The target is the protein component of ribonuclease P, the enzyme that trims precursor tRNAs, from a bacterium of the Terrabacteria group.

Target sequence: MKKEYRVRKHREFDRIIHAGAKVKTPHYTIYVEKAEGQPHARIGLAVSKKNGNAVTRVRIKRQVRAMVSRHFDGKPRLNLIIVIRPSFSPSQKQGNEEELAKALAQIKDTAIE

Starting nanobody: QVQLVESGGGLVQAGGSLRLSCAASGRTFSNLAMGWFRQAPGKERESVAAISWIGGRTHYADSVKGRFTISRDNSKNTVYLQMNSLKPEDTAVYYCAASRQVSLYSASDYDYWGQGTQVTVSS

Predicted starting complex, target first:
């Protein structure tokens, strides 16, 4: 996922998590806001420290980024934060992907103007 | 923190119209799905209409489809319910509600509620 499609600033993470619209699932909480002044979506990931050490958290982020790329086209002008909950297990690849795809579809459907 | 205040209720004859307004205070109005609920005496509170956080998706109870219209104006932090062709059965206290959840058909998860406004439809 290109750098231009990432939410990178701590302040933006905090703002979106505290005030954004949301979808909760067993292994994710996805926060969303309308993004003004940008041509496409931006997506940030947060992984709980309870999921493991730094190596494990990087592996989880990589898996989730790949799933996002397959199921979210990035065209909507939205900022998303995907919070990956402590219960997430990277070994459950198919279930993790199906759950995430369903949540992203809900966001896209409710973001229609 | 969101505060919701309803207005526009009152007494109206059957076949008449009313427009309810719900003013929201808070920096996050544009991130909230909004809904209207109603409760008649001795009955359970029921969903009437809902509108997505951006405004492009709406949902209505079967009993009000074609007669009621929900809309929102994010510049005024306000949601509306236009009620046409009113019937005595529409008599109830009407509540504005808001949710951070994006889903339109998950009405049980509304986080914020107004105090309600009385609508009375006489025959």
């Amino acid at each position: 996922m290109k750098k231009e499609y990432r939410v990178r600033k701590h302040r933006e993470f905090d703002r979106i998590i505290h005030a954004g619209a949301k979808v909760k699932t067993p292994h994710y909480t996805i926060y969303v806001e309308k993004a003004e002044g940008q041509p496409h979506a931006r997506i940030g990931l947060a992984v709980s420290k309870k999921n493991g050490n730094a190596v494990t958290r990087v592996r989880i982020k990589r898996q989730v980024r790949a799933m996002v790329s397959r199921h979210f086209d990035g065209k909507p002008r939205l900022n998303l934060i995907i919070v990956i909950r402590p219960s997430f297990s990277p070994s459950q690849k198919q279930g993790n992907e199906e759950e995430l795809a369903k949540a992203l579809a809900q966001i896209k459907d409710t973001a229609i103007e | 923190q969101v505060q919701l205040v309803e207005s526009g209720g009152g007494l109206v004859q059957a076949g008449g119209s009313l427009r309810l307004s719900c003013a929201a205070s808070g920096r996050t109005f544009s991130n909230l799905a909004m809904g209207w609920f109603r409760q008649a005496p001795g009955k359970e509170r029921e969903s009437v209409a809902a509108i997505s956080w951006i405004g492009g998706r709406t949902h209505y109870a079967d009993s009000v489809k074609g007669r009621f219209t929900i809309s929102r104006d994010n510049s005024k932090n306000t949601v509306y319910l236009q009620m046409n062709s009113l019937k005595p059965e529409d008599t109830a206290v009407y509540y504005c509600a808001a949710s951070r959840q994006v889903s339109l058909y998950s009405a049980s998860d509304y986080d914020y509620w107004g105090q309600g406004t009385q609508v009375t439809v006489s025959s």

The target's site spans a helix (I16 to A19), the strand just after it (A21 to K24), neighbouring strand residues (Y31 to K34, L78), and the last helix and tail (Q106 to E113). Numbering runs sequentially along each chain, including the nanobody.

All structures and binding outcomes here are computed, not measured. Each trial mutates the current lead, initially the starting nanobody, and only a variant that beats it is carried forward.

## Trial 1

Should we prioritize S52H + R57M? No, predicted binding falls sharply. In the binder's CDR2, S52 rests against target T110 and R57 forms a salt bridge with target D109. The variant cannot be placed reliably. Histidine may crowd the threonine, and methionine has no charge to offer the aspartate.

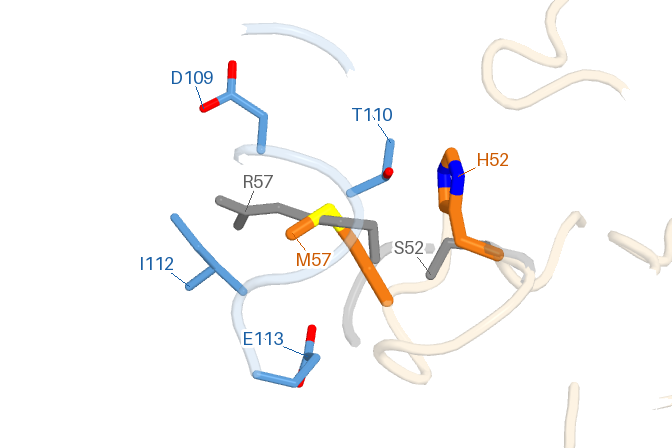
R57M and S52H near target D109 and T110, with old side chains gray, new ones orange and target residues blue. Dashes in these pictures mark polar contacts in a single prediction; the text goes by what most predictions agree on, which may be fewer bonds.

## Trial 2

Can R57K + R100V out-bind the current lead? No, it is predicted to fall far short, with no dependable pose. Lysine keeps the charge at binder position 57. But R100, in CDR3, hydrogen-bonds to the backbone of target I17, H18 and G20, which valine's side chain cannot do, making it the likelier culprit.

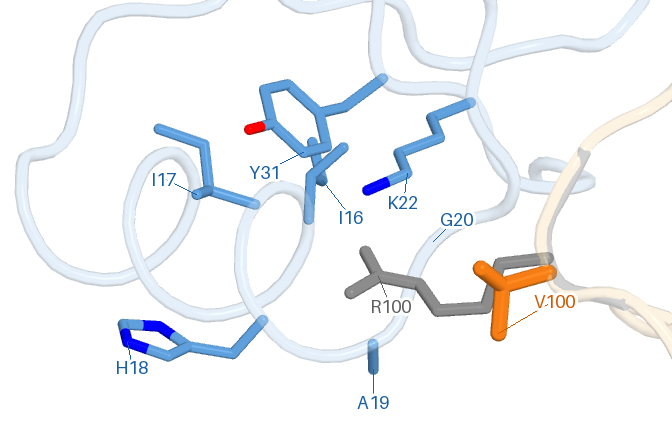
R100V near target I17, H18, G20 and K22.

## Trial 3

Is N31L + W53G + V102P expected to keep, gain or lose binding? It is likely to lose a great deal, and its placement is uncertain. Leucine cannot reproduce the hydrogen bond from N31, in CDR1, to target A19's backbone. Glycine removes the W53 ring lying across target A21, V32 to K34, L78, T110 and A111. Proline lacks the amide hydrogen that V102 may use in pairing with target K22's backbone.

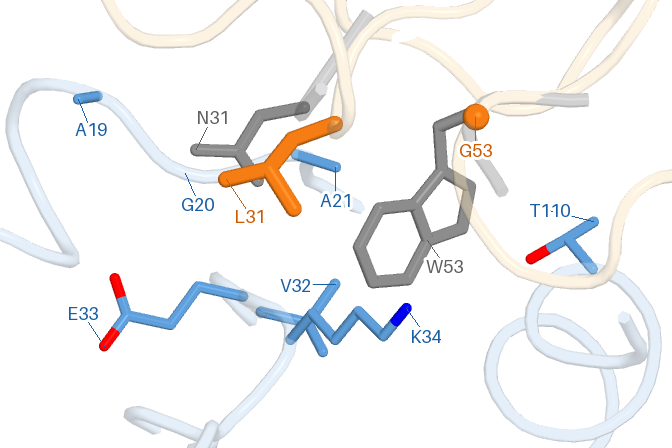
W53G and N31L laid onto the earlier design's pose, near target A19, V32 and T110.

## Trial 4

Would N31I + R100N disrupt binding? Yes, severely in the prediction, which finds no convincing arrangement. Both original residues hydrogen-bond to the target's backbone around the helix end, I17 to G20. Isoleucine is nonpolar, and asparagine is probably too short to stand in for arginine.

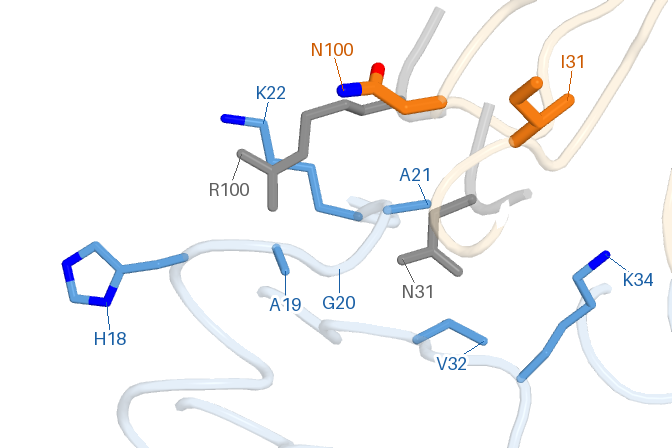
R100N and N31I near target H18, A19 and G20.

## Trial 5

Does W53Q + I54W + R100Y retain less affinity than the current lead? Yes, far less is predicted. Binder Q53 touches only target A21, while W54 gives up isoleucine's contact with target E113 and covers much of the old tryptophan's patch. Y100 keeps the backbone pairing with target K22 but loses the bonds to the helix end. Moving the ring along does not rescue this combination.

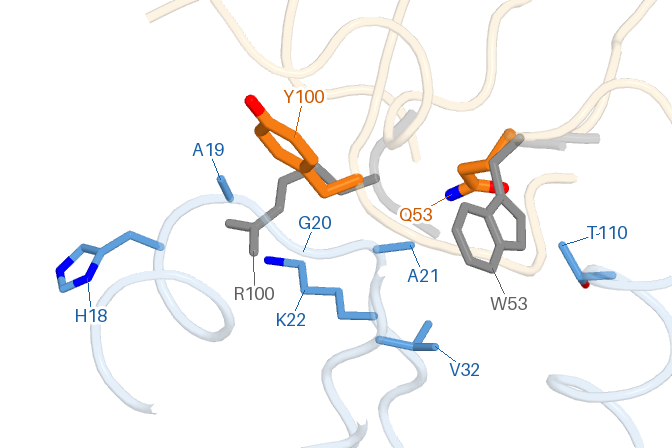
R100Y and W53Q near target H18, K22, V32 and T110.

## Trial 6

Does I54V + G55I + R100G outperform the current lead? No, modelled binding is much weaker and no pose is trustworthy. Valine trims a side chain that meets target A111 and E113, isoleucine adds bulk where G55 grazes target I112, and glycine deletes the arginine's hydrogen-bonding group. Their separate costs are unknown.

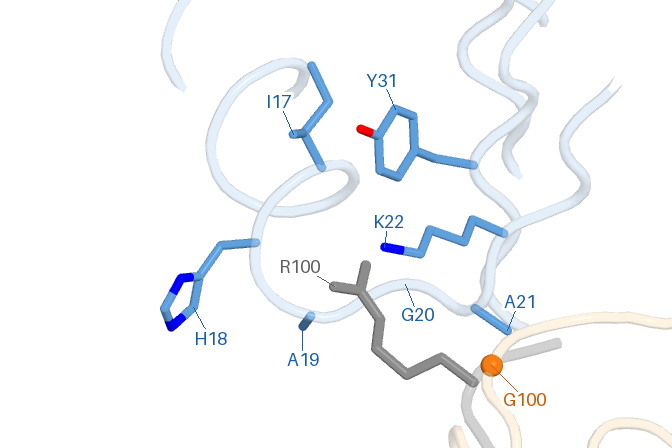
R100G near target I17, H18 and G20.

## Trial 7

Should we prioritize N31T + R57T? No, predicted binding falls, though less drastically. Binder T31 still meets target G20 but loses the hydrogen bond to A19, which binder R27 picks up. T57 only brushes target D109 and T110, with no salt bridge. Binder I54 gains target K34 while R100 slips off target A19. The lost polar contacts plausibly explain the decline.

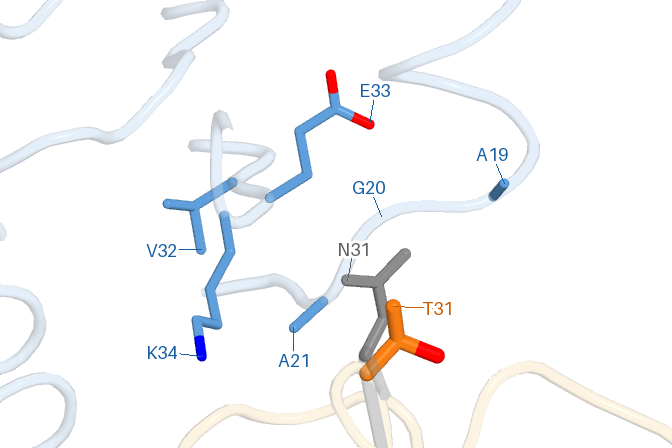
N31T near target A19 and G20.

## Trial 8

Can N31S + Y105V out-bind the current lead? No, the prediction is roughly a tie, so the lead stays. Binder S31 preserves the hydrogen bond to target A19 and touches G20 and A21, so a small polar residue seems sufficient. In CDR3, Y105 only skims target Q106, and valine makes no lasting contact.

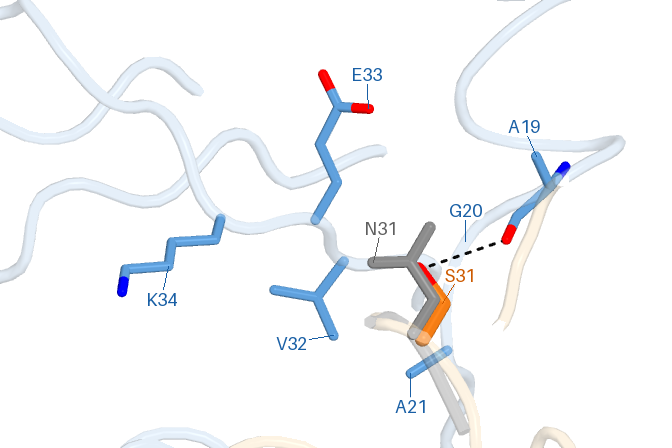
N31S near target A19, G20 and A21.

## Trial 9

Is S103D + Y105W expected to keep, gain or lose binding? It is likely to gain, and it becomes the current lead. In CDR3, S103 has no regular partner, whereas D103 packs against target T110, which binder V102 releases. Binder I54 adds target K34, and W105 makes no consistent contact. The aspartate's new contact may help, but neither mutation is tested alone.

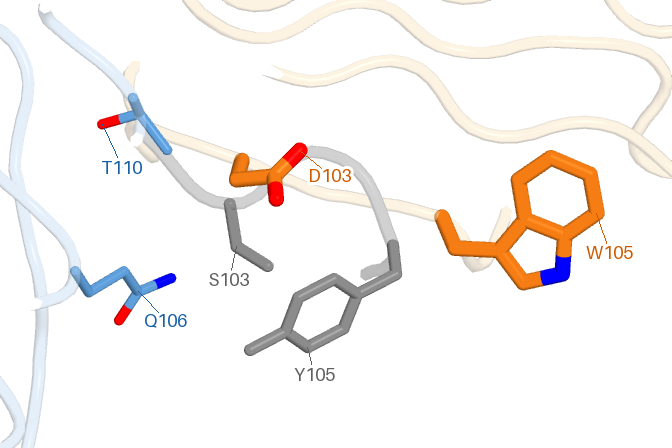
S103D and Y105W near target Q106 and T110.

## Trial 10

Would R27L + G55F + G56Y disrupt binding? Yes, the predicted loss is large and the pose unresolved. Leucine cannot make the hydrogen bond that R27, in the lead's CDR1, forms with target H18's backbone. The CDR2 glycines lie beside the target's tail, with G56 bonded backbone to backbone with target I112. Aromatic rings may crowd this approach.

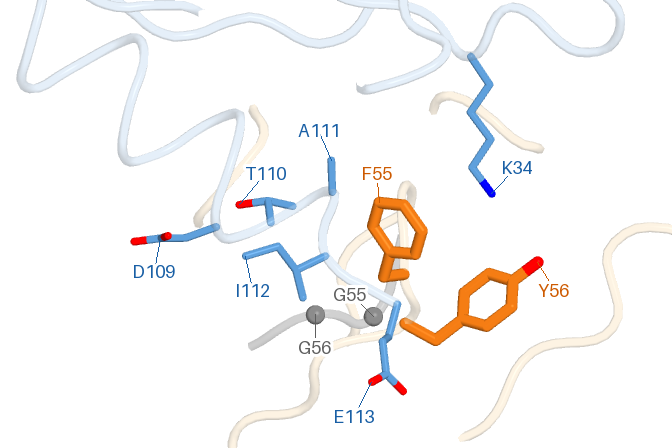
G55F and G56Y near target T110 to E113.

## Trial 11

Does N31R + V102L retain less affinity than the current lead? Yes, the model expects much less. Binder R31 loses the bond to target A19 and merely grazes A21. L102 keeps the pairing with target K22 but trades Q106 for I107. Binder R27 also lets go of target H18, and W53 of target A111. The larger side chains may push neighbouring contacts out of place.

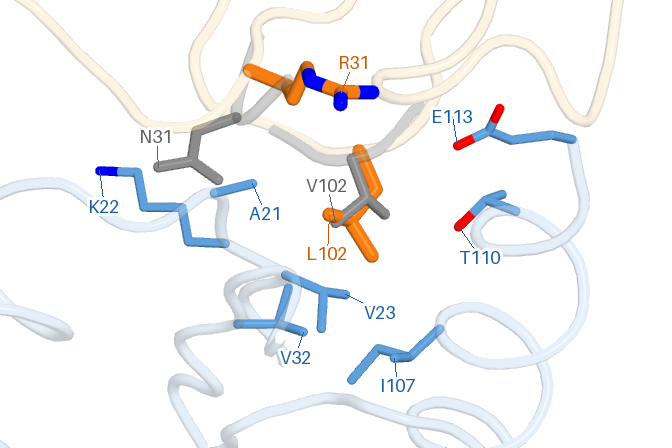
V102L and N31R near target A21, K22, V23 and I107.

## Trial 12

Does G55P + D103V outperform the current lead? No, it is predicted to do far worse, without a credible pose. Proline restricts the CDR2 backbone beside the target's tail, where glycine allows unusual angles. Valine replaces the aspartate next to target T110 with a nonpolar group. Either could be responsible.

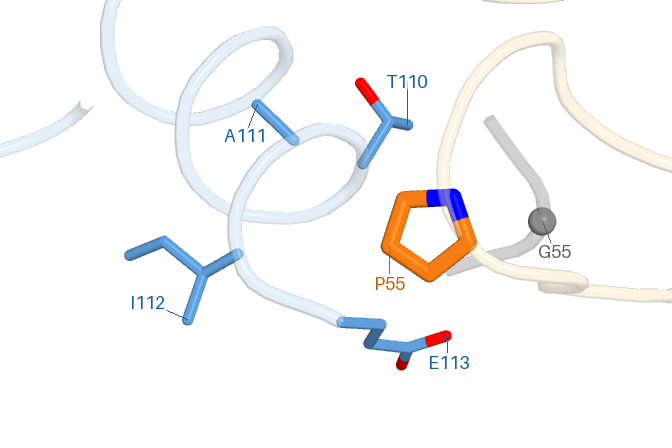
G55P near target T110 to E113.

## Trial 13

Should we prioritize I54G + Q101Y + D109E? Yes, predicted binding rises, and this becomes the current lead. Binder G54 gives up isoleucine's packing with target K34, A111 and E113 but forms a backbone hydrogen bond with target T110. Binder W53 picks up target K34, and V102 regains target T110. Y101 lies against target K22, as glutamine does, while the binder's own residue 109 has no persistent contact either way. Glycine may let CDR2 sit closer, though the credit cannot be divided.

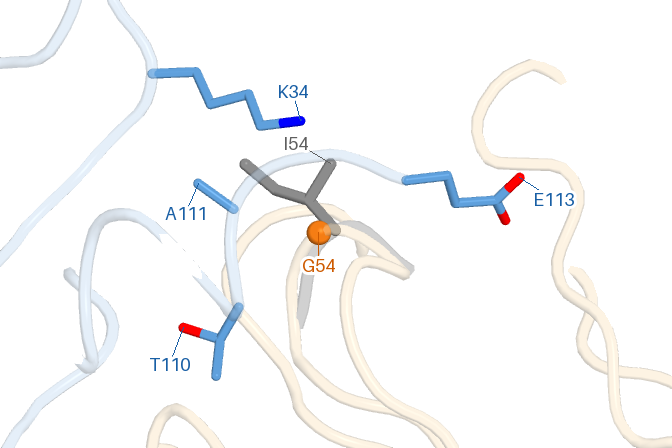
I54G near target K34, T110, A111 and E113.

## Trial 14

Can S52N + G55N + V102Q out-bind the current lead? No, computed binding drops steeply and the placement is unreliable. Binder S52 hydrogen-bonds to target T110's backbone with G55 close by, and asparagines may not fit there. Glutamine puts a polar group where V102 nestles against nonpolar target residues such as A21 and V23.

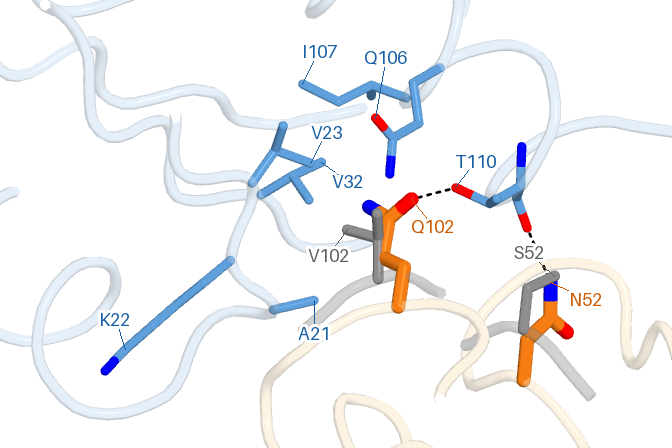
V102Q and S52N near target A21, V23 and T110.

## Trial 15

Is G55M + G56K + Y101D expected to keep, gain or lose binding? It is likely to lose heavily. Binder M55 hardly reaches target T110. K56 packs against target D109 and T110 but forfeits the backbone bond that G56 now makes with T110, and binder R57 loses that threonine too. D101 only brushes target K22, so offering the opposite charge does not appear to replace tyrosine's packing.

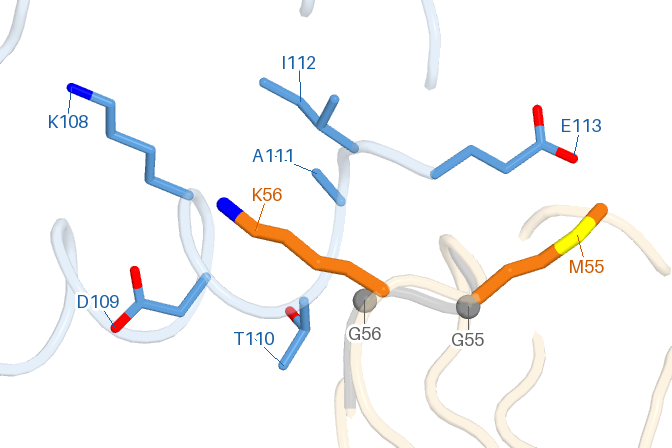
G56K and G55M near target D109, T110 and I112.

## Trial 16

Would G56Y + R57H disrupt binding? Yes, strongly according to the model, which settles on no pose. Tyrosine adds bulk where the binder's backbone bonds to target T110. Histidine, shorter than arginine and mostly neutral, is probably a poor partner for target D109.

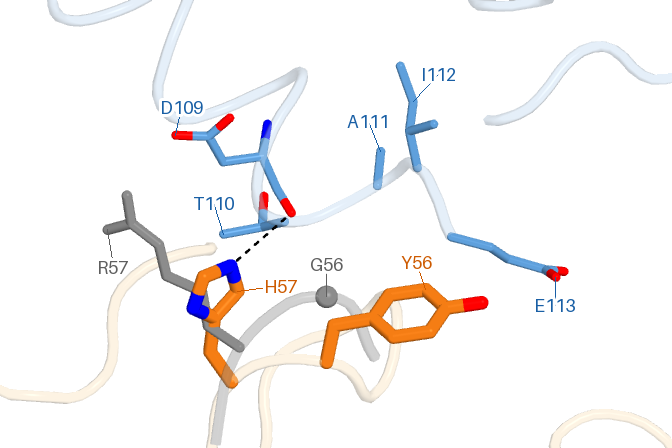
G56Y and R57H near target D109 and T110.

## Trial 17

Does W53L + G55S retain less affinity than the current lead? Yes, far less is expected, and the arrangement is uncertain. Leucine is hydrophobic but lacks tryptophan's broad face and the ring NH able to bond with target T110. Even serine may hinder the loop at binder position 55, though glycine there is never replaced alone.

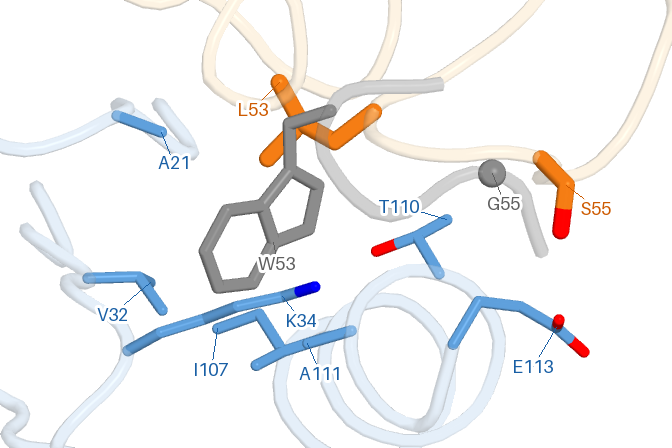
W53L and G55S near target A21, V32, K34 and T110.

## Trial 18

Does R27F + S52D outperform the current lead? No, it is predicted to underperform badly. Binder F27 loses arginine's light touch on target H18 and A19. D52 still meets target T110 but drops the hydrogen bond, and binder R57 loses both T110 and its salt bridge to target D109. Binder R100 also ends up near the like-charged target K22. An added negative charge near target D109 may unsettle the pairing there.

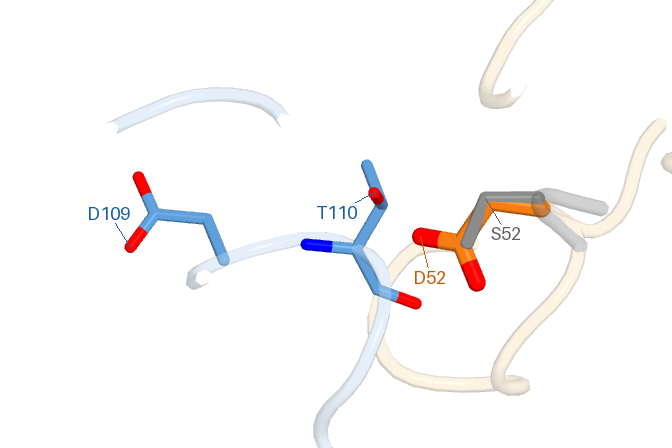
S52D near target D109 and T110.

## What the target wants

The best design comes from trial 13 and carries I54G + Q101Y + S103D + Y105W + D109E. It is predicted to bind far better than the start, with a confidently modelled interface.

Final sequence: QVQLVESGGGLVQAGGSLRLSCAASGRTFSNLAMGWFRQAPGKERESVAAISWGGGRTHYADSVKGRFTISRDNSKNTVYLQMNSLKPEDTAVYYCAASRYVDLWSASEYDYWGQGTQVTVSS

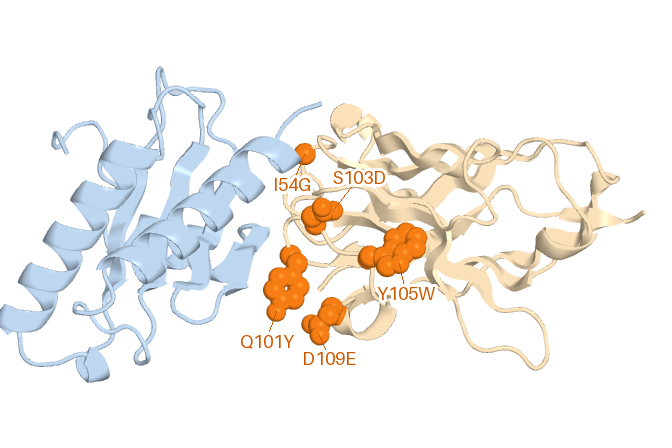
The final complex, with the target pale blue, the binder pale orange and side chains that differ from the start as orange spheres.

The predictions favor a binder that grips the target's exposed backbone. At the helix end, I17 to G20, that means arginine at binder position 100 and a small hydrogen-bonding residue, asparagine or serine, at 31. Along the target's A21 to V23 strand, they favor a compact valine at binder 102, paired with K22's backbone, and tyrosine or glutamine at 101.

In CDR2, they favor W53's broad ring between the target's strands and last helix, R57's positive charge opposite target D109, and small residues around target T110: S52 and glycines at 54 to 56. Binder D103 meets that threonine too, while binder positions 105 and 109 make no steady contact.

Since mutations always come in groups, each preference is an inference. The predictions argue against adding bulk at binder positions 52, 55 and 56, putting large or nonpolar residues at 31, and replacing W53, R57, R100 or V102.